The target was an ACT domain-containing protein from Oligoflexus.

Target sequence: MLYHAEILARDEEGVMERILRVFRHRGYSTRTLRATCDQEQNLIHIEIEGDSERPLSQLSLQIEKLCEVIEVTVGSLPAVLPKFESRGLNQVMRRPVYASSSRG

Starting antibody Fv, numbered sequentially along each chain: VH: EVQLVQSGAEVKKPGASVKVSCKASGFTFKNSLAHWVRQRPGQGLEWIGWIITRDGNAMFDPKFQGKARITVDASISTAYLELSRLRSDDTAVYYCSRGFLKYWGQGTLVTVSS VL: AVVMTQTPLSLPVTLGQPASISCKSSQSLYYSSFSRRLNWFQQRPGQSPKRLIYLLSNRDSGVPDRFSGSGSGTDFTLKISRVEAEDLGVYYCWQRYPFGGTFGQGTKLEIK

Computed backbone of the complex, before any changes:
Amino acid sequence: MLYHAEILARDEEGVMERILRVFRHRGYSTRTLRATCDQEQNLIHIEIEGDSERPLSQLSLQIEKLCEVIEVTVGSLPAVLPKFESRGLNQVMRRPVYASSSRG
Amino acid sequence: EVQLVQSGAEVKKPGASVKVSCKASGFTFKNSLAHWVRQRPGQGLEWIGWIITRDGNAMFDPKFQGKARITVDASISTAYLELSRLRSDDTAVYYCSRGFLKYWGQGTLVTVSS
Amino acid sequence: AVVMTQTPLSLPVTLGQPASISCKSSQSLYYSSFSRRLNWFQQRPGQSPKRLIYLLSNRDSGVPDRFSGSGSGTDFTLKISRVEAEDLGVYYCWQRYPFGGTFGQGTKLEIK
């Protein structure tokens, strides 16, 4: 299933790596990552989208264990398959398929 | 059960201050945001700001900067909204909210009148 | 600053019929990839707000499946497939920023 995760955390050294390791280790693939920092408040806001066969409630429980994490919200996304058309190419080209990049 | 219980209604004169409390029960105070939201009579919801309950750092909508102060007393699981130099247009119901705005207090009516 | 504009401001309905509420951002969002950070709230008369939808389309626990959220970019919609009497009240969208957020002005759902 496709998912979206929103994480607010303290911007301590290595926090991004620790968060991403939870996703990787627990079998939650990452398709997109965005991070926004507030240097005055020492905060980082992280959004991750991806796919997994694993329960989303387990992801939030594991992320919440990190001492830098203030809040986490995880929700499902509707499945979206890109339509692929090729001008000047014949119709035998395969459709793009979103692939899992999990290494857990 | 998660519950947010706010202090009772307040009546104040212009120029006074008020401090509204929001006591949380049924969840860990650690790693959480406490939000404050205003609703003036007949009007919509306005976000005031939040506080990080673990370290006491607060952030505000610019409209409320210098007007509002948000604090927390972790020993009694209570967040506070303090409003200074009250005007009649500060008359509103004030809500606290936790859990990414999932859990809401019952609201506290603050009336400011001469 | 970003303004969330809801339409209509008042929506007269007939029970059992569908209803649709629009919420639009006043500009390209600061973090346009974060368009999924739209929430919907219900406030019944005399009650505190209740969260219905989070992360664009996810219903909170206990929210009936007749409620659905959708949208992309700057345009968002809350749909009620069949309005029931308990659905009457005011509905707010909420656009979350990384370190804050803003409400729409509200849409009152009322009997025609």

All structures and binding outcomes described here were computed by prediction, not measured.

With heavy-chain L33K and light-chain F34M+R36V+P98K, association with the target was predicted to deteriorate sharply. Heavy-chain L33 had rested against target L8, I70 and E71, and light-chain R36 had formed a salt bridge with target E49. Placing a charge on a partly hydrophobic patch while removing an ion pair may have been costly, but the variant could not be docked reliably.

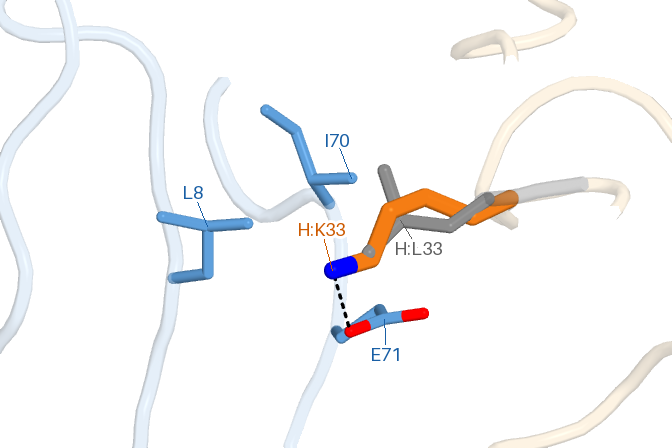
Heavy-chain L33K beside target L8, I70 and E71, with the old side chain gray, the new one orange and target residues blue. In every panel, a dashed line is a polar contact in that particular model; some don't hold up in repeat predictions, and the text doesn't count them.

Carrying heavy-chain L33F+A58M and light-chain Y31L+R37L, the modelled complex appeared far less stable than the incumbent, still the starting design. No dependable binding geometry emerged. Leucine could not reproduce the salt bridge from light-chain R37 to target E47, and phenylalanine may have been too bulky at heavy-chain position 33.

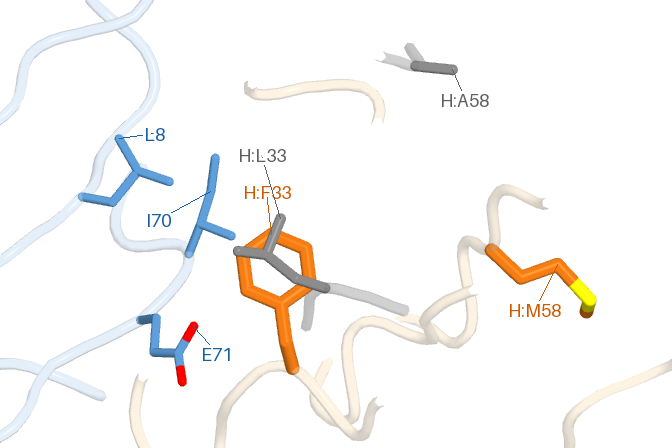
Heavy-chain L33F+A58M with target L8, I70 and E71.

Predicted affinity following heavy-chain I52R+F100L and light-chain F99Y turned out much lower. Heavy-chain I52 had lain against target L43 and I70, and light-chain F99 among target L8, L43, H45 and their neighbours. Both largely nonpolar contacts received polar groups, a plausible penalty, although the variant's placement was too uncertain to confirm it.

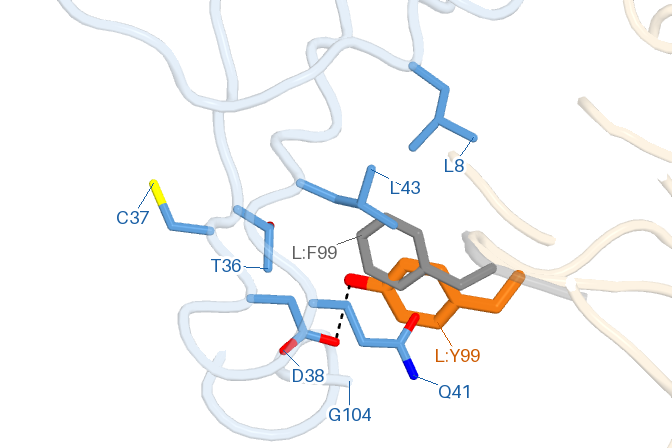
Light-chain F99Y with target L8, T36, C37, D38, Q41 and L43.

The light-chain R36V+P98N variant was predicted to be a far weaker binder than the incumbent. Valine kept neither the arginine's salt bridge to target E49 nor its packing against H4 and L77. Asparagine only grazed target D38, whereas proline had met T36 and H45. The binder moved and also lost heavy-chain contacts, suggesting that these light-chain positions had helped to seat it.

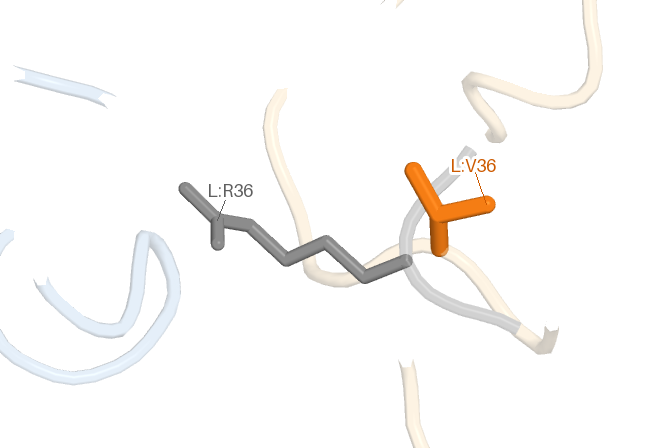
Light-chain R36V, with the old binder overlaid on the new pose and no target residue close enough to draw.

For heavy-chain D55T and light-chain L55F, computed binding got worse. The phenylalanine retained the leucine's contacts with target H4, T73 and V74 and added E6 and G75, but threonine forfeited the aspartate's salt bridge to target R10. The wider packing apparently did not make up for the lost ion pair, or itself displaced the binder unfavourably.

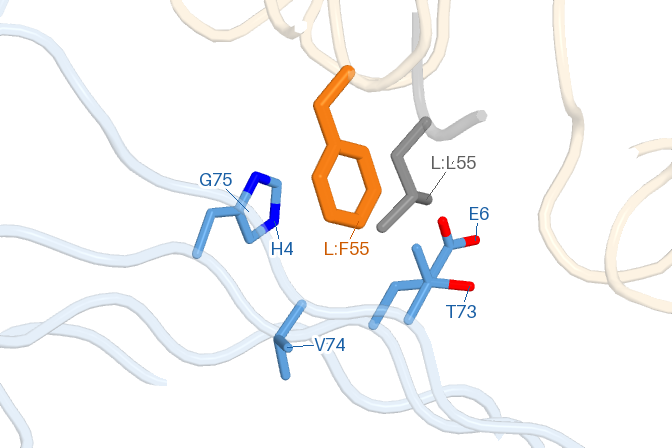
Light-chain L55F with target H4, E6, T73, V74 and G75.

Heavy-chain F29Y+F100Y and light-chain R37Y probably improved binding, according to the prediction. Heavy-chain Y29 reached helical target residues E64 and K65, where phenylalanine had made no lasting contact, while heavy-chain Y100 kept target E71 but released T73. Light-chain Y37 exchanged the salt bridge to target E47 for hydrogen bonds to H4 and E47, and lay against E6 and H45. Tyrosine may suit this polar strand surface because it combines a flat ring with a hydroxyl. All three substitutions were carried forward.

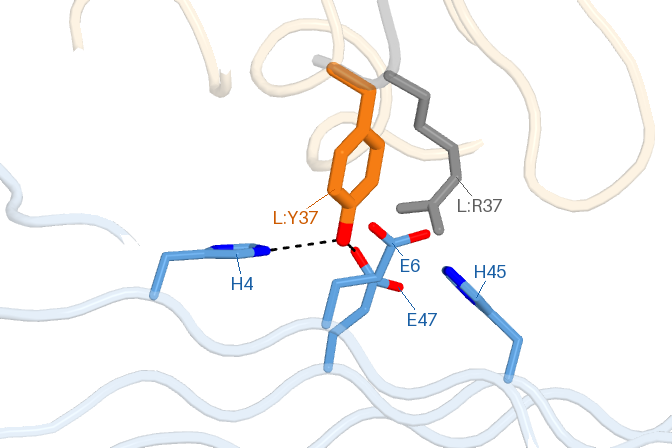
Light-chain R37Y with target H4, E6, H45 and E47.

With heavy-chain S32K+W50F+T53I and light-chain R36W, modelled association seemed to improve. Light-chain W36 gave up target H4 and the E49 salt bridge to settle on loop residues L77 and P78. The charge was thus apparently dispensable, and the indole could cover nonpolar surface that valine had missed. In the heavy chain, K32 lost the serine's hydrogen bond to target E71, F50 lost contact with target L43, and I53 made no lasting contact, so their contributions were unclear. This variant became the incumbent.

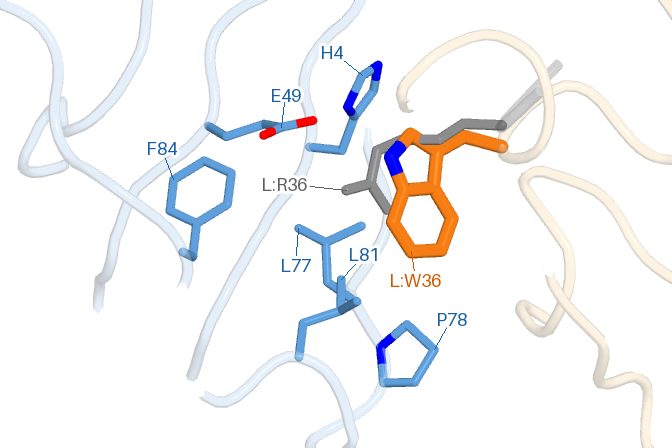
Light-chain R36W with target H4, E49, L77, P78, L81 and F84.

Carrying heavy-chain Y100E and light-chain S33R+Y54W+N58L, the predicted complex appeared much less stable than the incumbent, and its arrangement was unresolved. Light-chain S33, Y54 and N58 had hydrogen-bonded to target E47, the V74 backbone and S76, respectively. The replacements probably disrupted these bonds, while heavy-chain E100 would have faced the like charge of target E71.

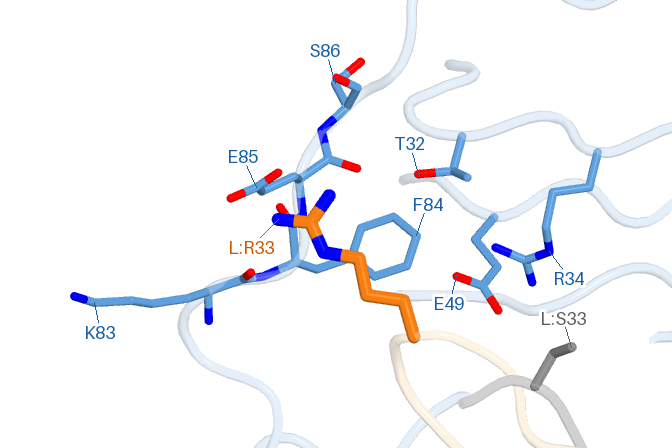
Light-chain S33R, overlaid on the earlier design's pose, with target T32, R34, E49 and K83 to S86.

Computed affinity following heavy-chain K32N and light-chain S57I+R96W turned out far lower. Heavy-chain N32 gained packing against target I70, and light-chain I57 against target L77 and P78. However, light-chain W96 replaced a salt bridge to target E6 with a hydrogen bond, and the repositioned binder lost its hydrogen bonds from the heavy-chain L33 backbone to target E71 and from light-chain Y54 to the target V74 backbone. These polar anchors may have outweighed the added packing.

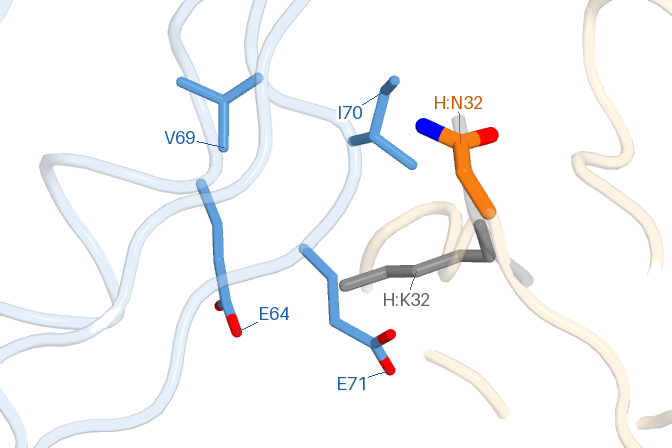
Heavy-chain K32N with target E64, V69, I70 and E71.

The light-chain Y37N+F99L variant was expected to bind much more weakly than the incumbent. Asparagine engaged only target E6, abandoning the tyrosine's hydrogen bonds to H4 and E47. Leucine left the phenylalanine's site on target L8 and H45 and merely brushed D38, Q41 and L43. The smaller side chains seemed unable to hold the binder in register, and heavy-chain L33 also slipped off target L8.

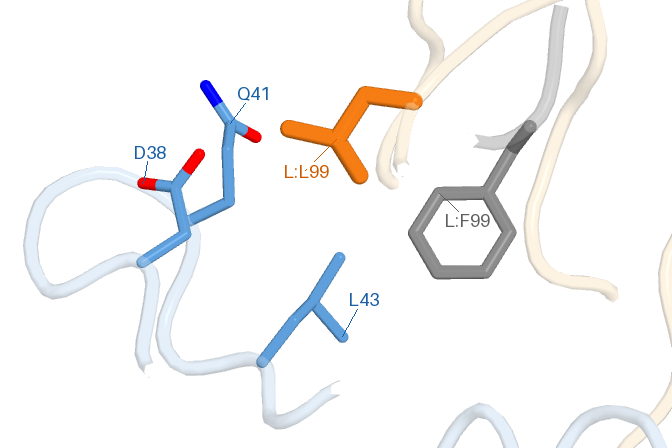
Light-chain F99L, with the old binder overlaid on the new pose, beside target D38, Q41 and L43.

For heavy-chain N31S+Y100A and light-chain W36T+Y37S, predicted binding got worse. Heavy-chain A100 still met target E71, and light-chain T36 and S37 found hydrogen bonds to target H4 and E6, respectively. Yet light-chain position 36 lost target P78, and position 37 lost its packing and its bonds to H4 and E47. Small polar groups were apparently poor replacements for aromatic surface.

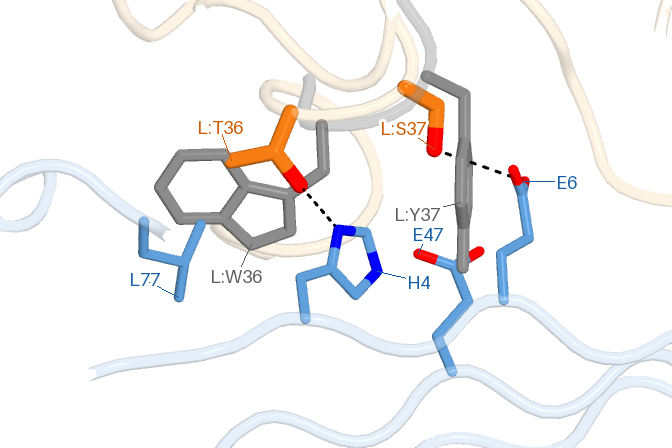
Light-chain W36T+Y37S, with the old binder overlaid on the new pose, beside target H4, E6, E47 and L77.

In the model, heavy-chain R54F+N57E and light-chain Y37N+F99W probably impaired binding severely. Heavy-chain F54 removed a like-charge approach to target R10, but also the arginine's hydrogen bond to the target C67 backbone. Light-chain N37 again reached only target E6, and W99 moved from target L8 and H45 to D38 and L43. The salt bridge from light-chain R96 to target E6 disappeared as well, suggesting a broadly disturbed fit.

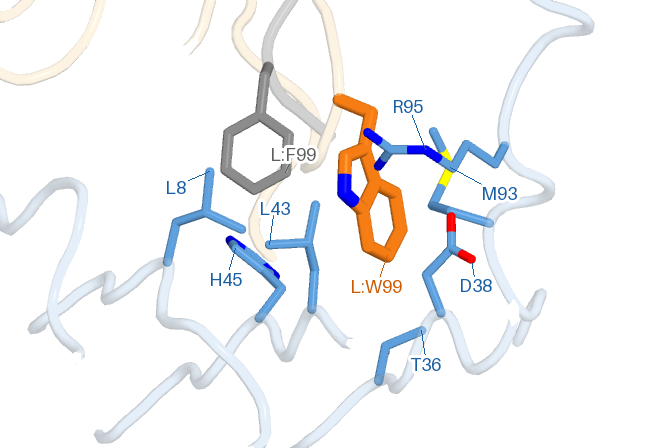
Light-chain F99W, with the old binder overlaid on the new pose, beside target L8, T36, D38, L43 and H45.

With light-chain Y30F+S32G, predicted association seemed to improve. Neither original residue had held a steady contact with the target; F30 made none either, and G32 only skimmed target E47 and L89. Nearby light-chain F34, however, now lay against target H4 and E47. The benefit may therefore have been indirect, with glycine perhaps allowing the loop a better conformation. Both substitutions joined the incumbent.

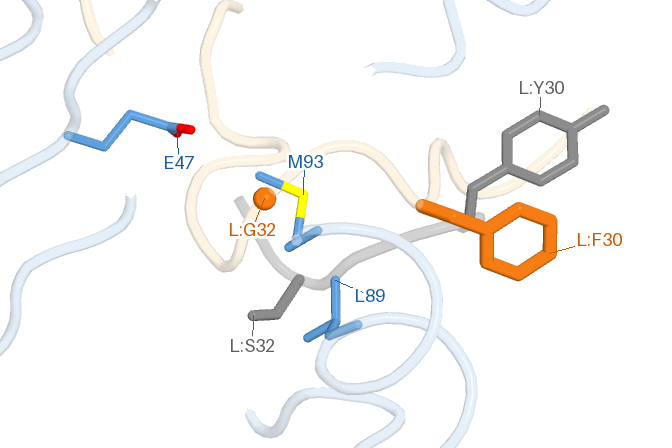
Light-chain Y30F+S32G, with the old binder overlaid on the new pose, beside target E47, L89 and M93.

Carrying heavy-chain K32R and light-chain Y31E+L55D+F99W, the modelled complex appeared less stable than the incumbent. Heavy-chain R32 extended the lysine's hydrogen bonding from the backbone of target V69 and I70 to that of E64, L66 and C67. Light-chain E31 traded packing on target H45 and M93 for a salt bridge to R34. Light-chain D55 bonded to target H4 but lost T73 and V74, and W99 kept target L8 but lost H45. The new polar interactions apparently failed to repay the lost packing.

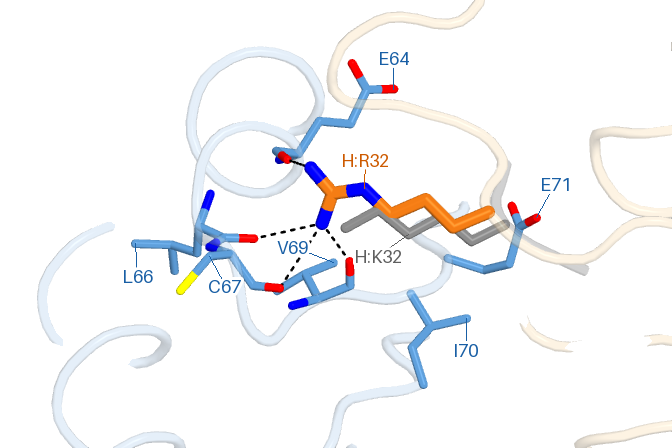
Heavy-chain K32R with target E64, L66, C67, V69, I70 and E71.

Predicted affinity following light-chain L55D+R96S turned out much lower, and no reliable complex was obtained. The leucine had covered target H4, T73 and V74, and the arginine had paired with target E6. Adding an acid while removing a base probably suited this glutamate-rich face poorly.

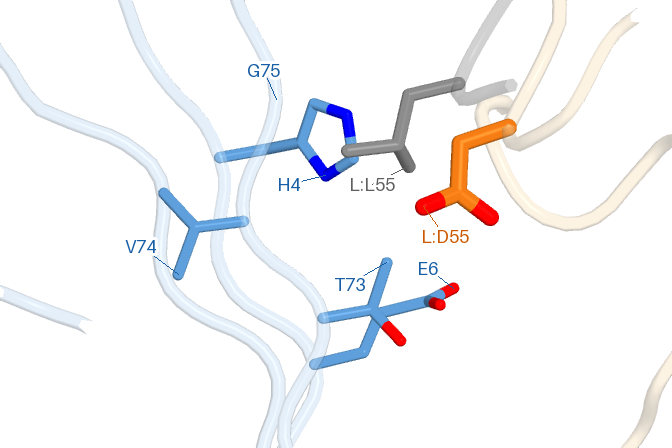
Light-chain L55D with target H4, E6, T73, V74 and G75.

The best design overall combined heavy-chain F29Y+S32K+W50F+T53I+F100Y with light-chain Y30F+S32G+R36W+R37Y. It was predicted to bind far better than the starting design, through a confidently modelled interface.

Final sequence: VH: EVQLVQSGAEVKKPGASVKVSCKASGFTYKNKLAHWVRQRPGQGLEWIGFIIIRDGNAMFDPKFQGKARITVDASISTAYLELSRLRSDDTAVYYCSRGYLKYWGQGTLVTVSS VL: AVVMTQTPLSLPVTLGQPASISCKSSQSLFYGSFSWYLNWFQQRPGQSPKRLIYLLSNRDSGVPDRFSGSGSGTDFTLKISRVEAEDLGVYYCWQRYPFGGTFGQGTKLEIK

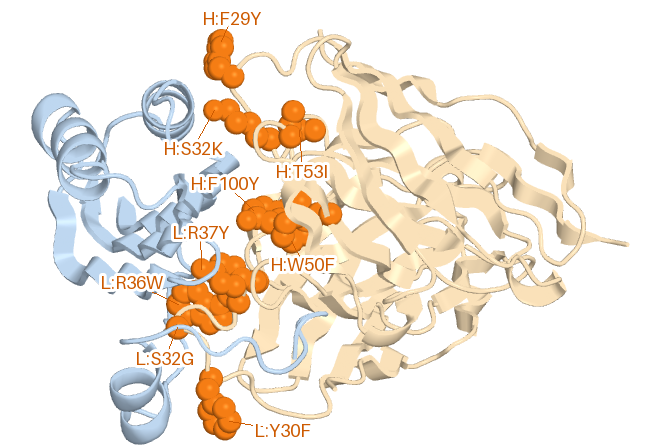
The whole final complex, with the target pale blue, the binder pale orange and side chains that differ from the start shown as orange spheres.

The predictions favoured a binder that covered the target's strands with aromatic and aliphatic side chains, secured by a few polar anchors; because substitutions came in groups, each preference remained an inference. In the light chain, they favoured tyrosine at 37 for target H4 and E47, tryptophan at 36 for the loop around target L77, phenylalanine at 99 for target L8 and H45, and leucine at 55 for target H4, T73 and V74. Arginine at 96 paired with target E6, Y54 and N58 bonded to target V74 and S76, and glycine at 32 may have helped F34 to make contact.

In the heavy chain, the favoured residues were aliphatic L33 and I52 around target I70, D55 opposite target R10, Y29 against target E64 and K65, and Y100 against target E71, with K32 bonding to the target backbone at V69 and I70. The predictions argued against placing charges on the nonpolar contacts, shrinking the light-chain aromatics, replacing light-chain F99 even with another aromatic, or giving up the salt bridges to target E6 and R10.